The binder covers a patch where an exposed strand edge lies beside a helix on the target, a dinitrogenase iron-molybdenum cofactor biosynthesis protein from Eubacteriaceae (the sequence may be a single domain of it). Every structure here, and every gain, loss or tie, is calculated rather than measured.

Target sequence: MKIAVSYDQGQVFDHFGKTKQFKVFDTEGKGVKTKWIVDAPEQNKFMLVGFLKGIGADVLICGKIGKDARQMLTDRNIQIFAGVSGDADAAIEHLLQGQLKDDVSAVCTGNM

Starting binder, a 79-residue minibinder: QRLRSRYYFRVLRLLSEIMSPYGAEYGSDKEIRLSGMRETDTEIRLTFEVDGRRRTFRLRIDGDLRRQLDRILDRLFSQ

A model of the two together, with the target as the first chain:
């Protein structure tokens, strides 16, 4: 499974549309196989969603996310866990243990 | 803006596919970051940061991109 985290300096970033980096995890079962960091493309929803599709992400973990970006990701079969904060590696462990929740109320009004 | 290339998604897809075996083989303690991608008519220049060290590599567009990326990852993980 390939999981992308909206990322800044060890933390889940608080606004998907302004993502500066993604931390990308490859997992098998409950184990992390690899992780690496990549600078994000231009901070607009089309480029960010295109990036996630382009790398073959199955899951996105992020902070707040706009309605349009959420729909675009859902249309591309990318599962979303929004409203997440704190340490990025911890968020991955919570996800793998079935303990991470998607907060559908974590939206950005007028943003991506 | 540092990641401007018409090959952007293809290179990312290939890196995404081949990174996993290298992480499993060499261990994942290295912090590898892709921080730059630029192109000319004949080559792509990739910039990685590994444990704070900046490394730039050239890919020939008319060559096998996957093979060249494999060589780059082997060098990044073995050093």
């Amino acid at each position: 499974m390939k999981i992308a985290v909206s990322y800044d300096q060890g933390q889940v970033f608080d606004h998907f549309g302004k993502t500066k980096q993604f931390k990308v995890f490859d997992t098998e079962g409950k184990g992390v196989k690899t992780k690496w960091i990549v600078d994000a493309p231009e901070q607009n929803k089309f480029m960010l969603v295109g990036f996630l599709k382009g790398i073959g992400a199955d899951v996105l973990i992020c902070g707040k996310i706009g309605k349009d970006a959420r729909q675009m990701l859902t249309d591309r079969n990318i599962q979303i866990f929004a409203g997440v904060s704190g340490d990025a590696d911890a968020a991955i462990e919570h996800l793998l243990q079935g303990q991470l929740k998607d907060d559908v109320s974590a939206v950005c009004t007028g943003n991506m | 803006q540092r990641l401007r290339s018409r090959y952007y998604f293809r290179v990312l897809r290939l890196l995404s596919e081949i990174m996993s075996p290298y992480g499993a083989e060499y261990g994942s303690d290295k912090e590898i970051r892709l921080s730059g991608m630029r192109e000319t008519d004949t080559e792509i220049r990739l910039t990685f940061e590994v444990d704070g060290r900046r490394r730039t590599f050239r890919l020939r567009i008319d060559g096998d991109l996957r093979r060249q990326l494999d060589r780059i990852l082997d060098r990044l993980f073995s050093q």

The binder's first strand pairs with the target's edge through backbone hydrogen bonds to target I37 and D39. Its first helix lies across target G50, F51, G54 and I55 and reaches on to target W36. Each mutant is built from, and compared with, the best design so far. Swaps always refer to the binder, and target residues are labelled as such.

The first mutant is R13F+M19Q+S28P. In the binder's first helix, R13 hydrogen bonds to the backbone of target K53 and G54, and M19 rests on target W36; loop residue S28 grazes target K35. Computed binding drops sharply, and no reliable pose emerges. Phenylalanine cannot supply arginine's hydrogen bonds and glutamine is a more polar partner for tryptophan, so either could contribute.

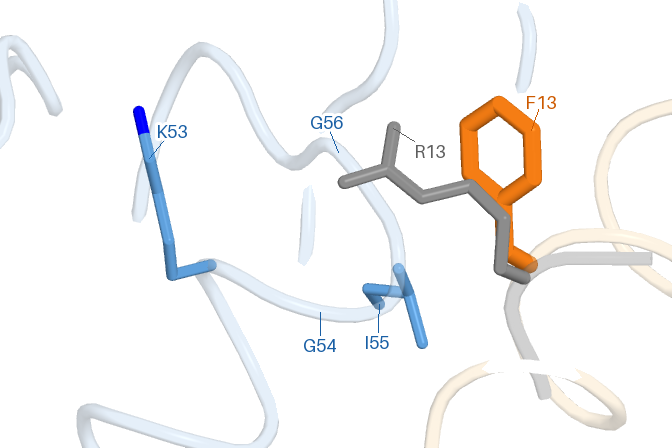
R13F beside target K53, G54, I55 and G56, with the old side chain in gray, the new one in orange and the target in blue. Here and below, any dashes link polar atoms that lie close in one sampled model; the text goes by what most predictions agree on, which may be fewer bonds.

Y7N replaces a first-helix tyrosine that has no lasting contact with the target. The mutant is a better predicted binder and becomes the best design so far. The asparagine makes no steady contact either, so the contacts leave this gain unexplained.

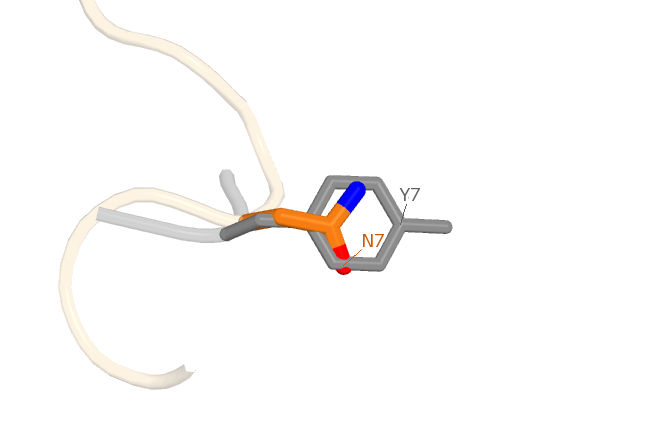
Y7N, with no target residue near enough to draw.

R33S+L34F+S35K rewrites the pairing strand. Binder R33 lies on target I37 and forms a salt bridge with target D39, L34 sits against target W36 and V38, and S35 only brushes target D39. Computed binding goes up, and all three swaps are kept. Binder S33 still touches target I37, F34 retains the leucine's packing partners and backbone bonds, and K35 takes over the salt bridge. A larger hydrophobic face and a relocated positive charge may both help, but their shares cannot be separated.

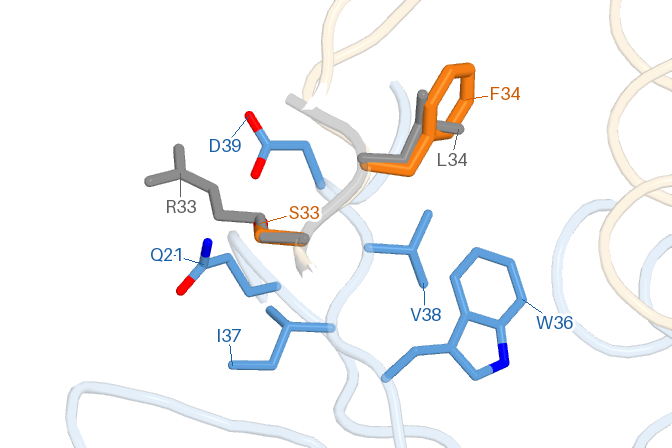
L34F and R33S alongside target Q21, W36, I37, V38 and D39.

In Y8V+Y22S+F77H, binder Y8 lightly touches target D39, P41 and F51, Y22 skims target T34, and second-helix F77 has no steady target contact. The calculation strongly disfavors this mutant and cannot place it reliably. Valine has less reach than tyrosine, and replacing three large aromatics might also unsettle the binder's own fold.

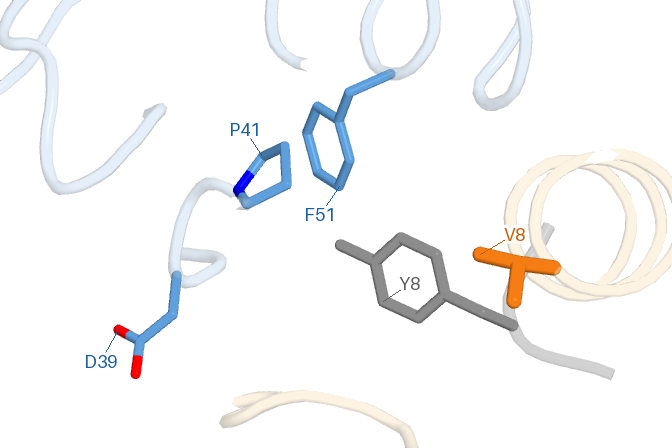
Y8V near target D39, P41 and F51.

G23N adds a side chain at the end of the first helix, where the glycine backbone hydrogen bonds to target T34. Computed binding is essentially unchanged, and the glycine stays. N23 merely grazes target K33. Binder Y8 and F9 pick up packing on target F51 while L12 loses it, and S16 lets go of target I55, so the changes may cancel.

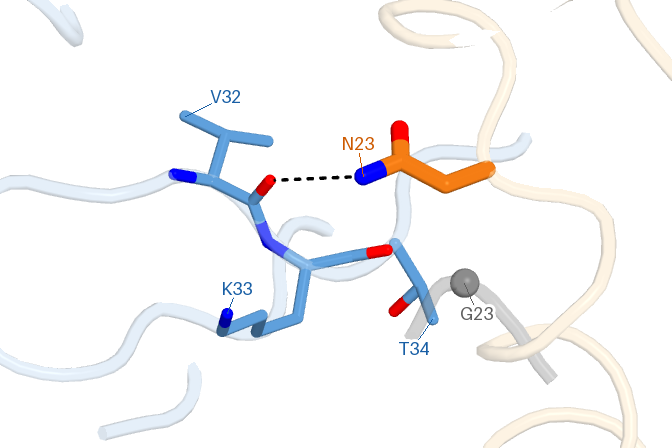
G23N next to target V32, K33 and T34.

Next is L12F+M19R+K35I. Binder L12 nestles against target F51 and I55, M19 covers target W36 with its backbone bonded to target T34, and K35 pairs with target D39. The result is a large predicted loss, with no trustworthy pose. Possible causes include crowding at position 12, a charge replacing a hydrophobic contact at 19, and the missing salt bridge.

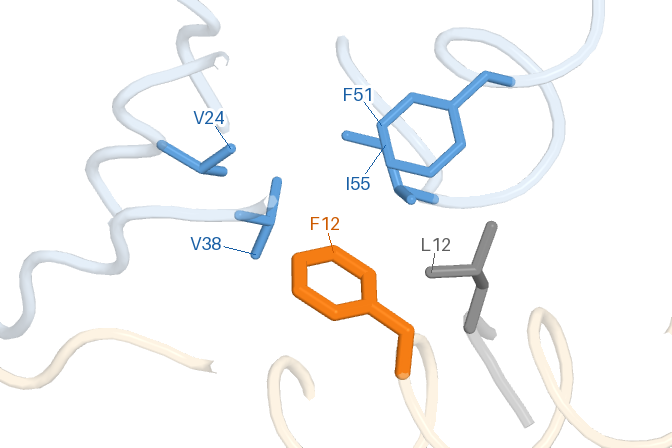
L12F among target V24, V38, F51 and I55.

F9Y+L15V+I32V+K35Q touches both helix and strand. Binder F9 lies on target G50, L15 just reaches target W36, I32 is backbone-bonded to target I37, and K35 holds the salt bridge. These swaps are predicted to weaken binding greatly, and the pose is left uncertain. They look conservative, but together they add a hydroxyl near a nonpolar surface, trim hydrophobic side chains and remove a charge, any of which could matter.

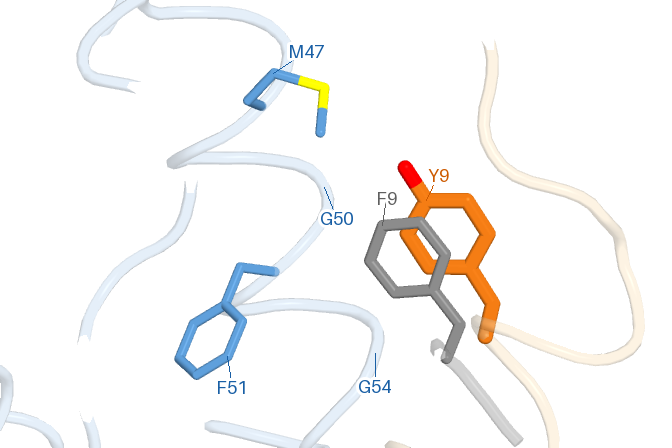
F9Y facing target M47, G50, F51 and G54.

With L12I+G23M+A24I+D51E, the old binder residues are L12 on target F51 and I55, G23 backbone-bonded to target T34, A24 brushing target K33 and T34, and loop residue D51, with no steady contact. The calculation favors this mutant, making it the best design so far. Binder I12 keeps the leucine's partners, M23 and I24 both pack against target T34, and E51 stays uninvolved. Binder Y8 and F9 also settle onto target F51. S20 gains a hydrogen bond to target T34, replacing backbone bonds from M19 and S20, while S16 loses its bond to target K2. Fuller coverage of the threonine is a plausible reason, though no swap is tested alone.

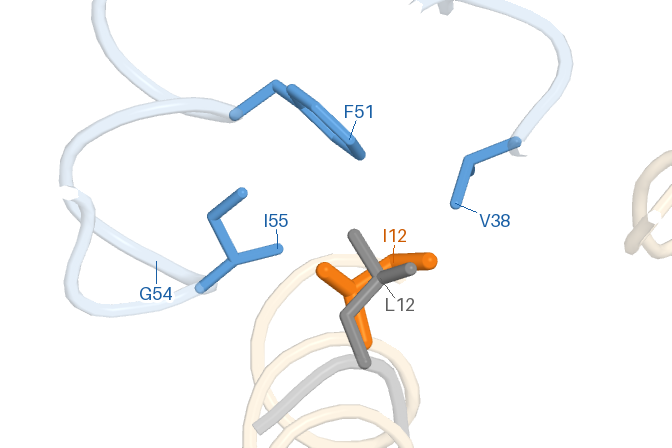
L12I beside target V38, F51, G54 and I55.

Q1R+F9L+I12W+S20H comes next. Binder Q1 grazes target E42, F9 spans target M47, G50 and F51, I12 contacts target F51 and I55, and S20 fits against target D26 and T34. Computed binding falls steeply, and no dependable pose is found. Tryptophan and histidine may be too bulky for sites that hold isoleucine and serine, while leucine offers less surface than phenylalanine.

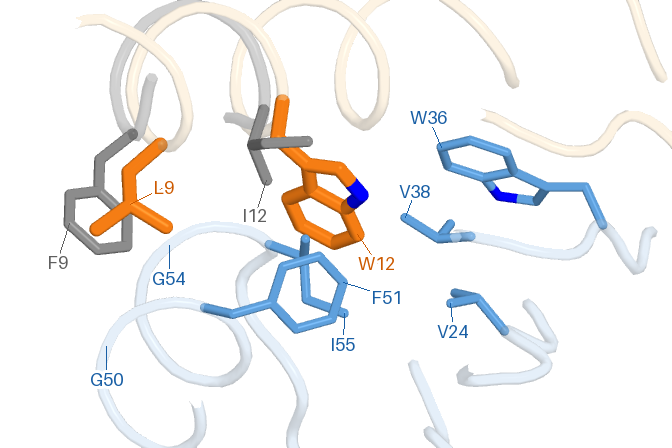
I12W and F9L, overlaid on the earlier design's pose, with target V24, W36, V38, G50, F51, G54 and I55.

M23Y+F34L+K35A alters binder M23 on target T34, F34 on target W36 and V38, and K35 at target D39. This is a much poorer predicted binder. Y23 spreads over target K33, T34 and K35, and binder L34 keeps the strand pairing, but A35 hardly reaches the aspartate. The pose shifts, with binder F9 sliding from target M47 and G50 toward G54 and I55. Leucine already paired well at 34 in the starting design, so the lost salt bridge or the bulky tyrosine may be more to blame, although a smaller residue at 34 could contribute.

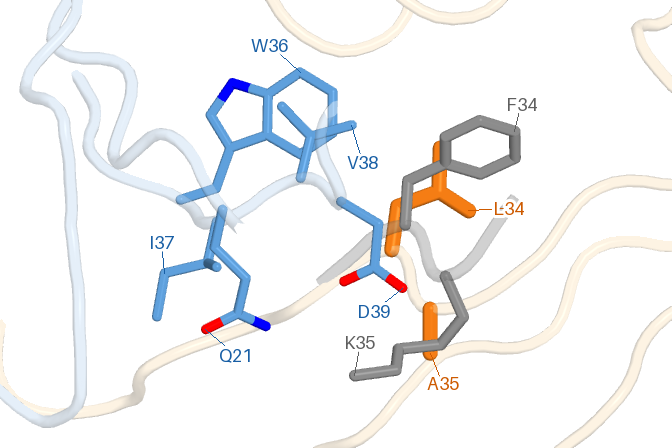
F34L and K35A along target Q21, W36, I37, V38 and D39.

R13Q+L15F+S16A stays within the first helix. Binder R13 now only skims target G54, L15 grazes target W36, and S16 packs on target I55 and hydrogen bonds to its backbone. A large predicted loss follows. Q13 remains peripheral and F15 gains packing on the tryptophan, but A16 cannot make the hydrogen bond. Binder Y8 also leaves target F51, and S20 loses its packing on target D26 and its bond to target T34. Since G23N gives up the S16 bond at no net cost, a wider disturbance of the helix seems likelier than that bond alone.

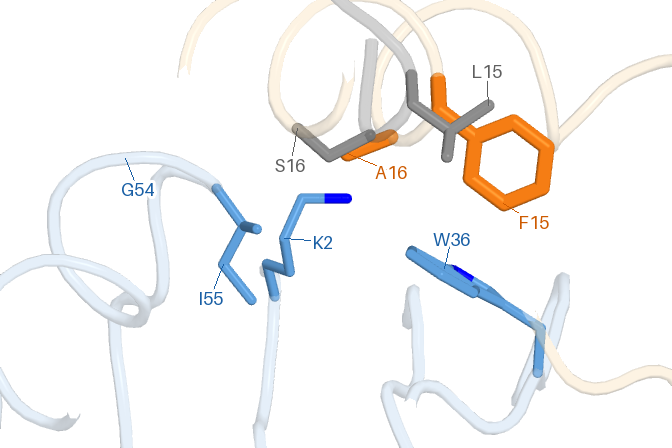
S16A and L15F near target K2, W36, G54 and I55.

In Q1M+F9L+I24Y+S33Q, the starting contacts are binder Q1 brushing target E42, F9 across target M47, G50 and F51, I24 on target T34, and S33 on target I37. Computed binding goes down by a wide margin. M1 reaches target P41, Q33 hydrogen bonds to target Q21, and S16 regains target K2. However, L9 scarcely touches the target helix, Y24 moves to target K33, and S20 comes off target D26. The new contacts apparently cannot make up for the lost packing.

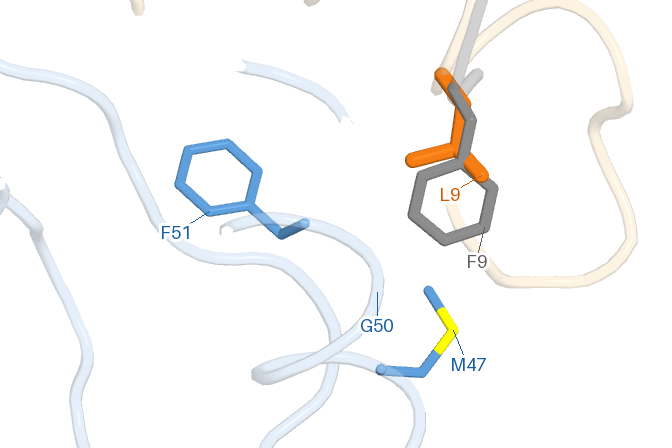
F9L opposite target M47, G50 and F51.

F9W+S20Y+F34R changes binder F9 on the target helix, S20 against target D26 and T34, and F34 over target W36 and V38. It is heavily disfavored by the calculation, with no credible pose. Larger rings may not fit at 9 and 20, and arginine brings a charge to a hydrophobic site.

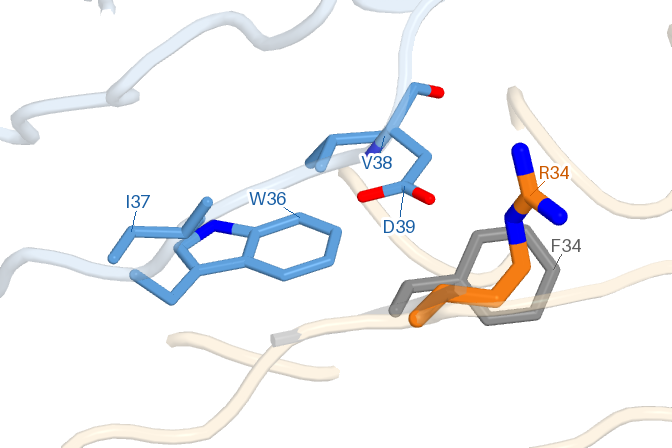
F34R, overlaid on the earlier design's pose, with target W36, I37, V38 and D39.

R55Y sits on the binder's third strand, where the arginine has no steady target contact. Predicted binding holds level, and the swap is not kept. The tyrosine is equally uninvolved, which probably explains the tie.

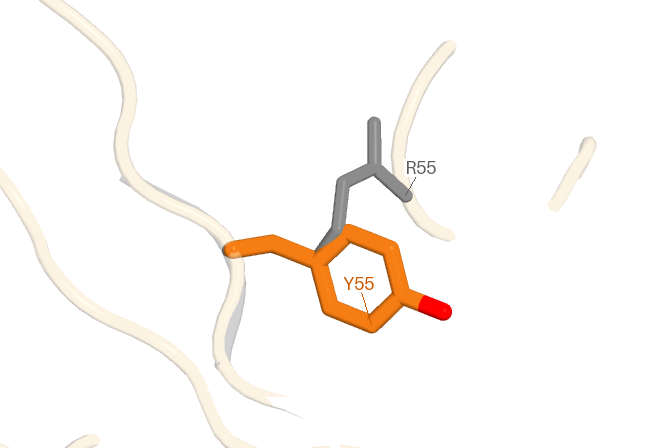
R55Y, with no target residue within drawing range.

I61A shortens a binder loop residue that also lacks a lasting target contact. The calculation rates it about the same, so I61 remains. The alanine makes no steady contact, and binder Y8 loses its packing on target F51, suggesting that this one contact is dispensable.

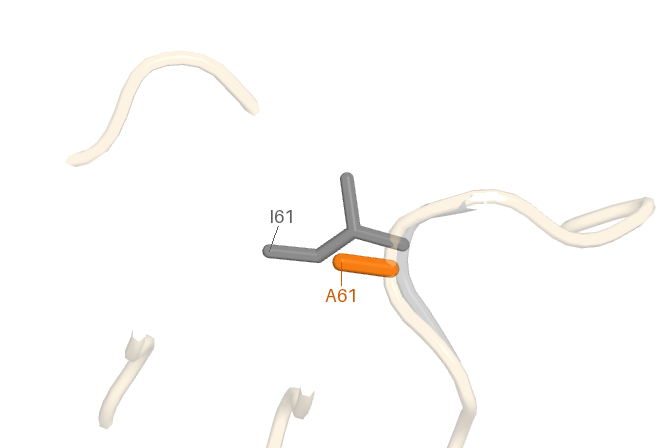
I61A, with no target residue close enough to show.

L3A trims a leucine in the binder's opening loop, which by now has no steady hold on the target. There is no clear predicted gain or loss, and L3 is retained. A3 stays off the target, while binder R4 gains a salt bridge to target E42 that seems to add little, perhaps because it is exposed to water.

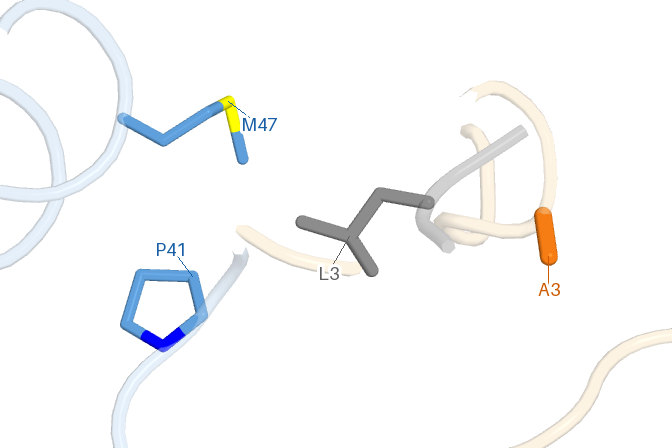
L3A with target P41 and M47.

Q1Y replaces the binder's first residue, which grazes target E42. Computed binding barely moves, leaving Q1 in place. The tyrosine makes the same glancing contact, as might be expected at a loose chain end.

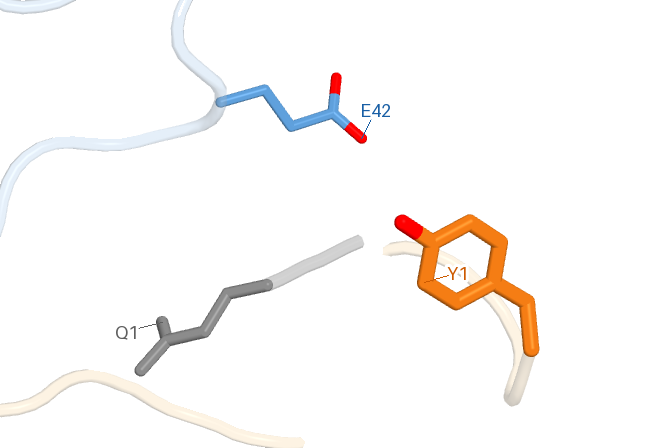
Q1Y near target E42, with the old binder overlaid on the new pose.

K35R exchanges the binder lysine that packs and pairs with target D39. The mutant is an equally good predicted binder, and the lysine stays. Arginine preserves both the packing and the salt bridge, suggesting that either long, positive side chain serves.

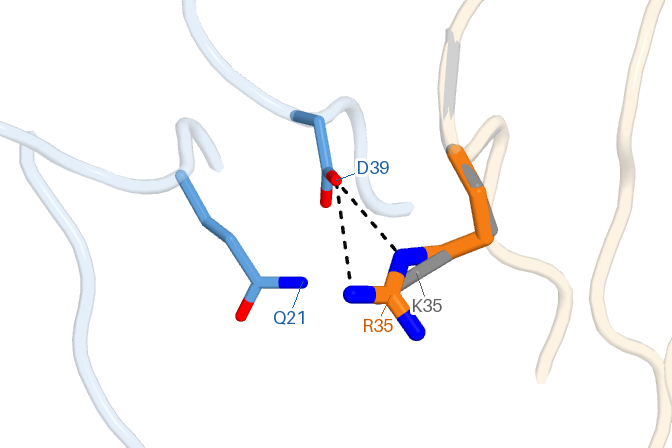
K35R beside target Q21 and D39.

Y8W+R13E+I32L changes binder Y8 on target P41 and F51, R13 at the edge of target G54, and I32, backbone-bonded to target I37. It is predicted to weaken binding substantially. L32 keeps the backbone bond and E13 still skims the glycine, but W8 only brushes the tyrosine's partners, and S20 stops packing on target D26 and T34. The larger ring or the reversed charge may unseat the helix.

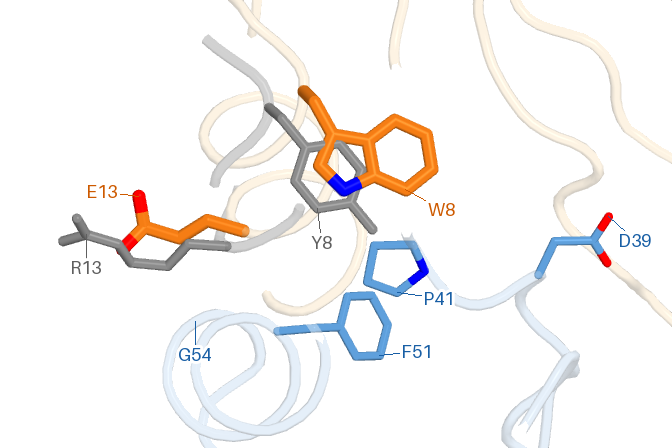
Y8W and R13E near target D39, P41, F51 and G54.

The best design overall carries Y7N+L12I+G23M+A24I+R33S+L34F+S35K+D51E. It is a far better predicted binder than the start, and its interface is modelled with confidence.

Final binder: QRLRSRNYFRVIRLLSEIMSPYMIEYGSDKEISFKGMRETDTEIRLTFEVEGRRRTFRLRIDGDLRRQLDRILDRLFSQ

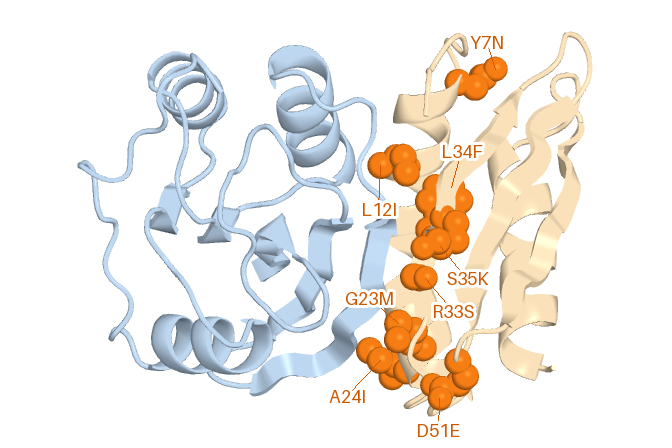
The whole final complex, with the target in pale blue, the binder in pale orange and side chains that differ from the start as orange spheres.

On the strand edge, the predictions favor backbone pairing of binder 32 and 34 with target I37 and D39, a hydrophobic residue such as phenylalanine at 34 over target W36 and V38, and lysine or arginine at 35 facing target D39. Against the target helix, they favor Y8 near target P41 and F51, phenylalanine at 9 across target M47, G50 and F51, and isoleucine or leucine at 12 on target F51 and I55. Further along, they favor small serines at 16 and 20, M19 on target W36, and methionine and isoleucine at 23 and 24 around target T34.

Avoid aromatics at binder 12 and 20, charges at 19 and 34, replacing F9 or R13, and losing the positive charge at 35. Each appears only in mutants with large predicted losses, but always alongside other swaps, so the individual blame is inferred. The single swaps tried at binder 1, 3, 55 and 61 make little computed difference.